How does a small protein hold on to a surface where oily side chains, charged groups and exposed backbone lie side by side, when every polar group it covers must give up water? That was the problem posed to a 63-residue minibinder by Golgi-associated plant pathogenesis-related protein 1-like, from Percomorphaceae. All structures and binding outcomes here were computed, not measured.

The target sequence was: MTPDRSTVLYTSLKTFRKQPQAFLTTDRMADASFMQEFLETHNAYRKKHNAPLMKYNSNMNETAQKWANHLLAEGVFEHSQTNDGENIYNMFSSATIKLTGKEAVDSWYGEIKDYNWSSPGFSGNTGHFTQVVWKASTELGVGVATDGNKVFVVGQYRPAGNMNMSGYFEENVHRGE

The starting binder was: MEVRMKIKSKNGKTIEIELSDKEEKIIEFDDRKIKAKYDPKKDAYIVTDAWTPAKNFDDEELQ

Predicted starting complex, target first:
Amino acid sequence: MTPDRSTVLYTSLKTFRKQPQAFLTTDRMADASFMQEFLETHNAYRKKHNAPLMKYNSNMNETAQKWANHLLAEGVFEHSQTNDGENIYNMFSSATIKLTGKEAVDSWYGEIKDYNWSSPGFSGNTGHFTQVVWKASTELGVGVATDGNKVFVVGQYRPAGNMNMSGYFEENVHRGE
Amino acid sequence: MEVRMKIKSKNGKTIEIELSDKEEKIIEFDDRKIKAKYDPKKDAYIVTDAWTPAKNFDDEELQ
């Protein structure tokens, strides 16, 4: 396997699945720029922490997008009922919000400053960071919903990170360099 | 600006919080630990919460 360019494989296929038509919505999927930045920023941080690169899973993108739409429509902050790992980022402003895929991930990764490397484990202060760099997670989904003044970003991770059994944080959250 | 939002636990309990004072908060409610902060560059409130199966795994429960 040569590079980190897995998207090339799709250009050689003879038949391919159609995208679901019912997925067109005013709440919008994350645009291509956001999705590219979101994945690339994750993988840049993961590389620094000796975690394998992740790739998108289209079904996970669908699931994450449906949840983001739900959060916006209902005005609630809650995790979905999923077995995947899940990071949620909400922003509220009276001004029109412009948010990049990098900014959402940077906010989650920034919890690294609070992570206790001498006592690895789950903490509500660092759980977004540890999920971002969780070595065993290999697939990513993203959804974004906004009305201009509220933005909900849902990231989903498979297999789930933040498993707080003995040894799991030590194995999956590497300090790196 | 004042922001009101609802936070829902996995057992269906709900509280409403208000963000108006531009300070960082950690909000603990039932099985949730939610971080809220103000970003002055965007004039915006940011609220985050990580899903953790470890909470579900250890949810053998408090009883």

The first mutant, M5Q, seemed favorable to predicted binding. In the binder's first strand, methionine had rested against target F77 and F92. As the pose shifted, glutamine lay against target N90, F92 and F152 and hydrogen-bonded to the backbone of G75. Its amide probably suited a spot where polar groups bordered aromatic rings, and this became the best design so far.

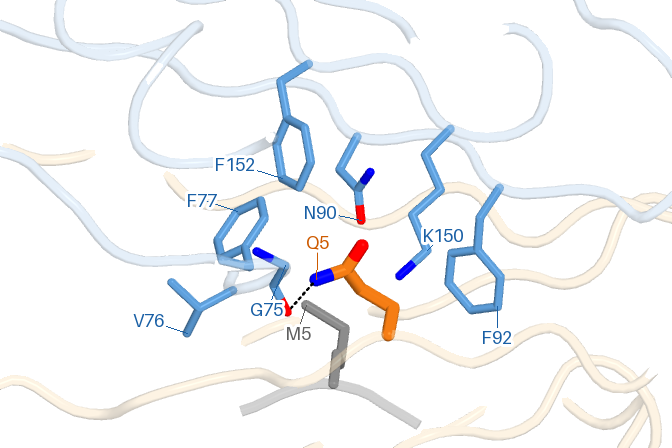
M5Q is shown with target G75, F77, N90 and F92, the old side chain in gray, the new in orange and target residues in blue. Each close-up shows one of several predicted models, with close polar atoms joined by dashes; the discussion ignores those that don't recur across predictions.

Modeling suggested that, upon K42R, the binder retained its affinity. In this loop, arginine did what lysine had done, touching target M91 and forming a salt bridge with E103. Either positive side chain apparently served, and lysine stayed.

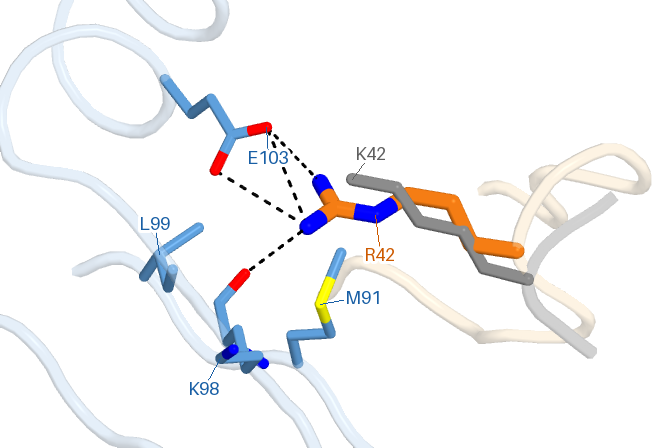
K42R is shown with target M91, K98 and E103.

Carrying R32L, the modeled complex appeared more stable than the best design so far. Both residues, in the binder's fourth strand, only grazed target H79, so direct contact did not explain the gain. Elsewhere, binder K10 and K35 found hydrogen bonds to the target backbone. The leucine was kept.

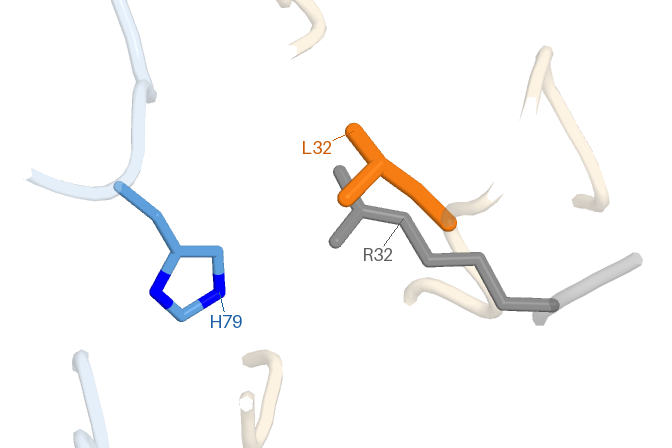
R32L is shown beside target H79.

Predicted binding after Q5M/K42T/V47A deteriorated sharply. Methionine gave up the hydrogen bond to target G75, and threonine lost both the salt bridge to target E103 and the bond to the K98 backbone. Alanine preserved valine's backbone pairing with target N90. The lost polar links were plausible causes, though no substitution could be blamed alone.

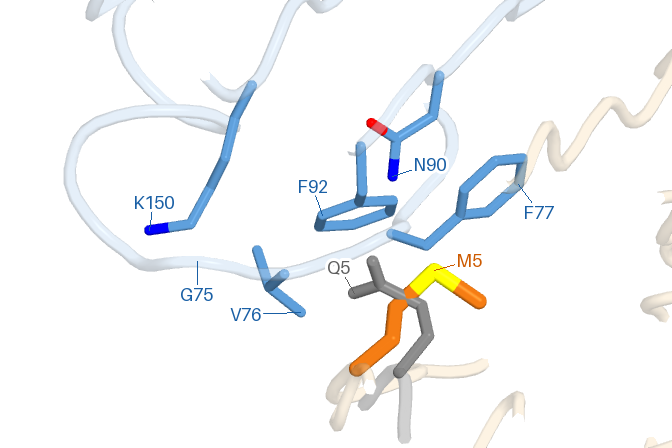
Q5M is shown with target G75, F77 and F92.

Under K35R/I46Y/A50S, computed binding was worse. Arginine maintained the salt bridge to target E111, tyrosine covered target Y89 and M91 as isoleucine had, and serine added hydrogen bonds to target N87 and G127. The larger residues may have fitted less comfortably, but the contacts offered no clear explanation.

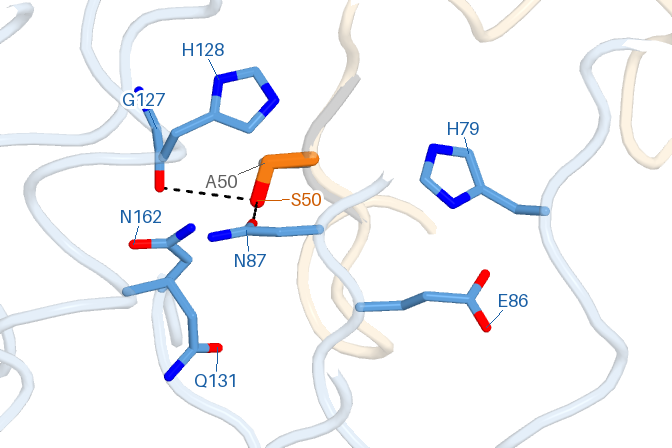
A50S is shown with target N87, G127 and H128.

The predicted outcome for A44Q, compared with the best design so far, was a loss. Alanine, in the fifth strand, had touched target M91, and glutamine added a hydrogen bond to target S93. However, binder K42 let go of target M91 and K98, while binder D43 traded its bond to target S93 for one to S94. The longer side chain seemingly made its contact at its neighbors' expense.

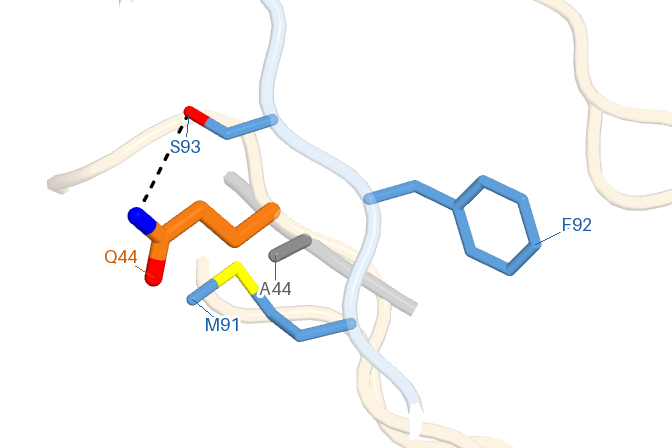
A44Q is shown with target M91, F92 and S93.

It seemed that I26S/Y45L/P53L was highly unfavorable to predicted binding. Beforehand, binder I26 had leaned on target N125, binder Y45 on target F92, and binder P53 on target N83 and A160. The mutant could not be placed reliably, so its contacts were unknown. Disturbing these separate supports together may have been too much.

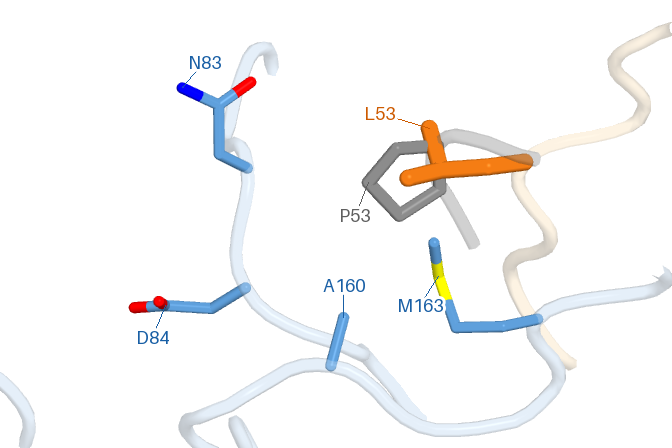
P53L is shown with target N83, D84, A160 and M163.

Modeling suggested that, upon K35E, the binder lost much of its affinity. From the fourth strand, lysine had formed a salt bridge with target E111 and a hydrogen bond to the N125 backbone. Glutamate surrendered both and set a negative charge beside E111, while binder T48 lost hydrogen bonds too. This lone substitution argued strongly for a positive charge here.

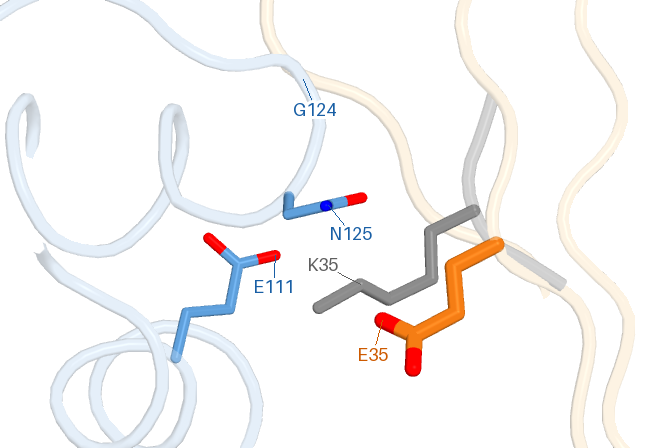
K35E is shown with target E111, G124 and N125.

With A50S/A54K in the binder's final loop, the modeled complex appeared more stable. Serine again added hydrogen bonds to target N87 and the G127 backbone, which alanine's methyl could not make. Lysine found no lasting partner where alanine had touched target M163 and M165, and binder F57 came against target F122. The hydroxyl was a tempting explanation, but neither substitution was tested alone. Both were carried forward.

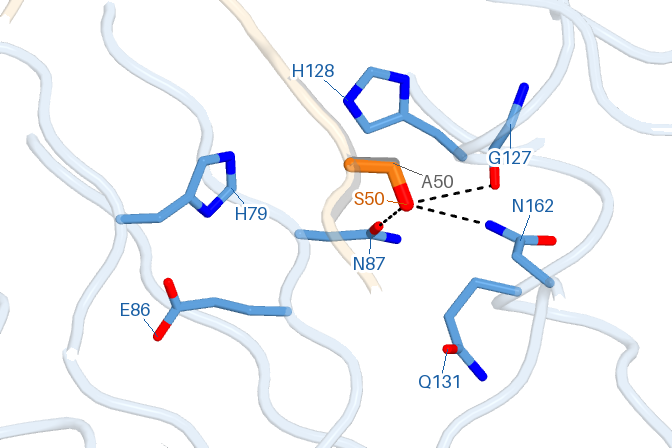
A50S is shown among target H79, N87, G127 and H128.

Computed binding after T52Y deteriorated. The loop threonine had hydrogen-bonded to the backbone of target G161. Tyrosine gave that up to lie against target F122, N162 and M163, and binder F57 lost its hold on F122. In this pose, the ring apparently did not repay what it displaced.

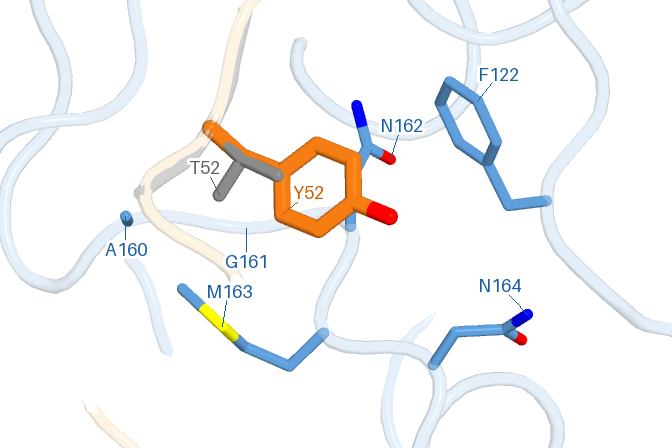
T52Y is shown with target F122, G161, N162 and M163.

Under V47F/W51P/P53N, predicted binding was far worse. Phenylalanine preserved the strand pairing with target N90, but the pose shifted. Tryptophan had covered target H79 and T82 and paired with the E86 backbone, whereas proline sat by target G127 and H128. Asparagine made only glancing contact, abandoning the old proline's place on target N83 and A160. The loop may have lost its anchors without adequate replacements.

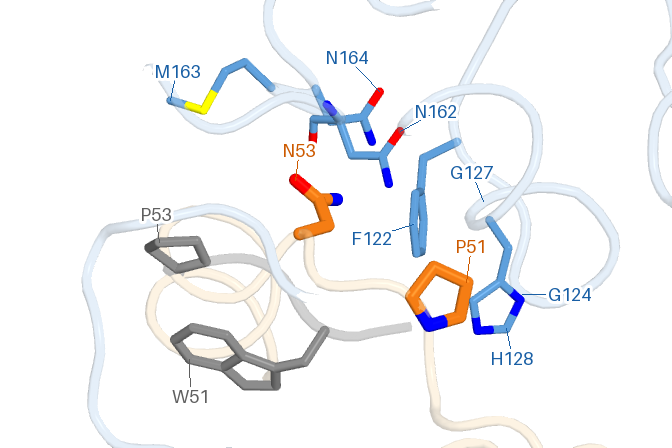
W51P and P53N are shown near target F122, G127, H128 and N162, with the old binder laid onto the new pose.

For K35D/D49N, the computed outcome was a large loss. Aspartate at binder position 35 lost lysine's links to target E111 and N125. Asparagine at 49, in the fifth strand, still hydrogen-bonded to target H79 but no longer paired with the I88 backbone. The earlier K35E result made charge reversal the likelier culprit, without clearing D49N.

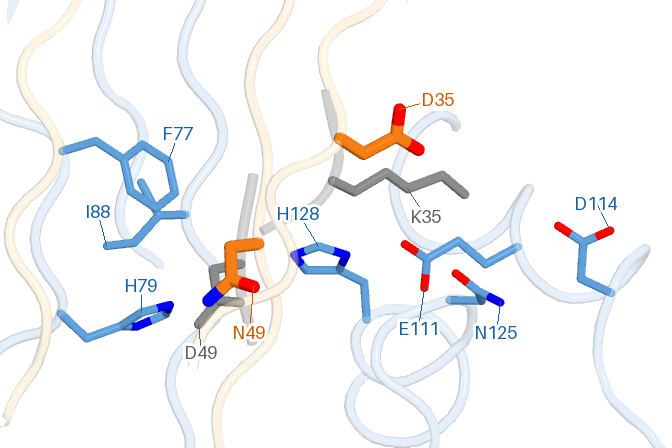
D49N and K35D are shown with target H79, I88, E111 and N125.

K42M/I46Q, placed in the best design so far, seemed strongly unfavorable to predicted binding. Methionine touched target M91 and L99 but could not replace lysine's bonds to E103 and the K98 backbone. Glutamine hydrogen-bonded to target Y89, yet put a polar amide where isoleucine had met the largely nonpolar Y89 and M91. Either change could have been costly.

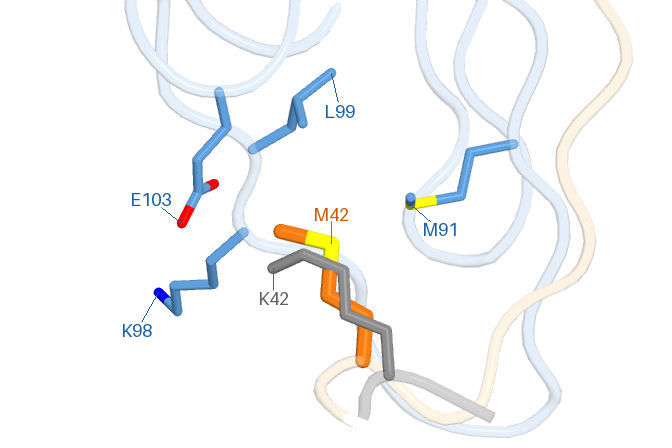
K42M is shown with target M91, K98, L99 and E103.

Modeling suggested that, upon D49M/W51P/T52Y, the binder gained affinity. Methionine gave up aspartate's hydrogen bonds to target H79 and I88 and stretched along F77, E78 and H79. The pose shifted, with proline settling on target G127 and H128, and tyrosine meeting target H79, which tryptophan had covered before. Binder K33 also gained a hydrogen bond to target N125.

T52Y had hurt on its own, and W51P had belonged to a losing mutant, so context mattered. Perhaps proline redirected the loop and let tyrosine inherit tryptophan's aromatic role. All three substitutions were kept.

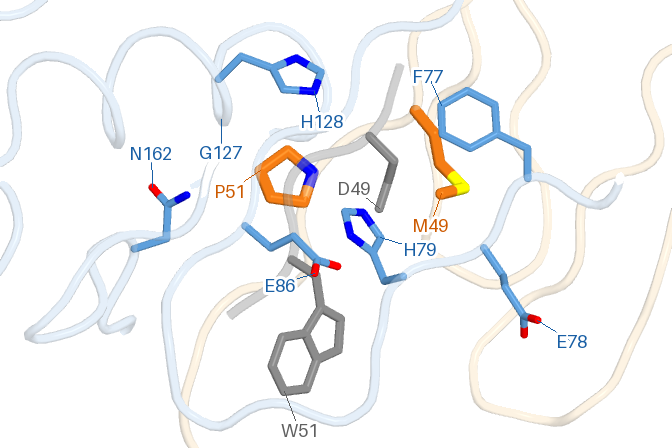
D49M and W51P are shown with target F77, H79, G127 and H128.

Carrying M1F/M49H/P53M, the modeled complex appeared much less stable. Phenylalanine brought the previously loose N-terminus onto target F92, S93 and S94, histidine added a hydrogen bond to the target F77 backbone, and methionine kept proline's contacts with target F122 and N164. Binder K33, however, no longer lay against target G124 and N125. Burying histidine or losing proline's rigidity might have cost something, but the contacts alone did not explain so large a drop.

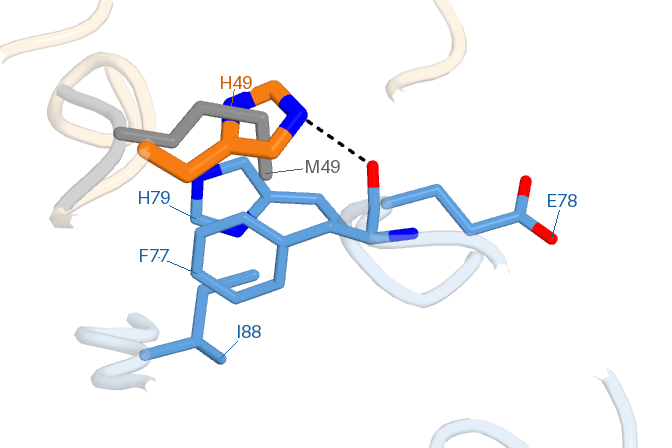
M49H is shown with target F77, E78, H79 and I88.

Predicted binding after F57V remained comparable. In the current pose, neither residue at this loop position had a steady partner on the target, which probably explained the indifference. Phenylalanine stayed.

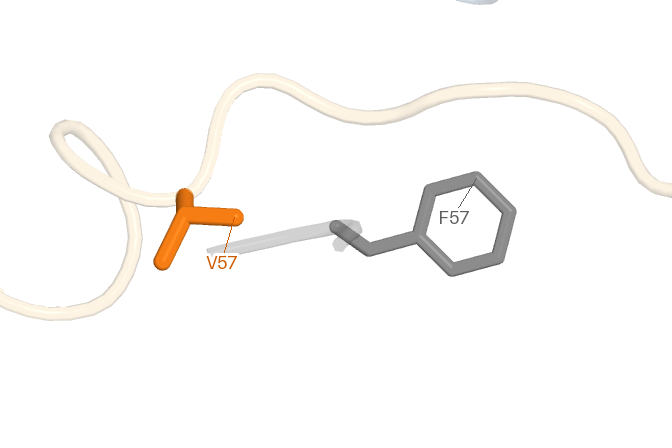
F57V is shown with the old binder laid onto the new pose and no target residue close enough to draw.

The best design overall thus carried M5Q/R32L/D49M/A50S/W51P/T52Y/A54K. Its predicted binding was far better than the starting binder's, and its interface was modeled with confidence.

Its sequence was: MEVRQKIKSKNGKTIEIELSDKEEKIIEFDDLKIKAKYDPKKDAYIVTMSPYPKKNFDDEELQ

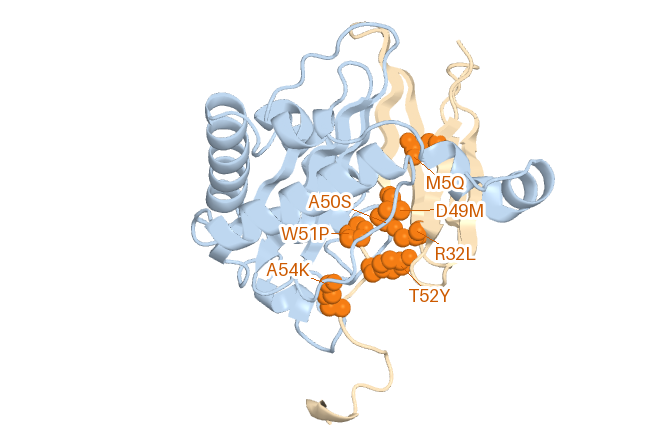
The whole final complex is shown with the target pale blue, the binder pale orange and side chains that differ from the start as orange spheres.

What, then, did this target want? The predictions favored a frame of backbone pairing, with binder K6 and K8 against target F77, and binder Y45 and V47 against target F92 and N90. Around it they favored positive side chains at binder positions 35 and 42, facing target E111 and E103. The binder also did best with glutamine at 5, leucine at 32, a small residue at 44 and, less certainly, a moderate-sized nonpolar one at 46.

Farther along, the predictions favored binder M49, S50, P51 and Y52 as a set, spanning target H79, G127 and H128, in a pose where binder K54 now hydrogen-bonded to the target backbone. They argued against an acid at binder position 35 and, on the evidence of combined substitutions, against removing the charge at 42 or the proline at 53. They also disfavored chasing an extra contact where it cost neighboring residues their own.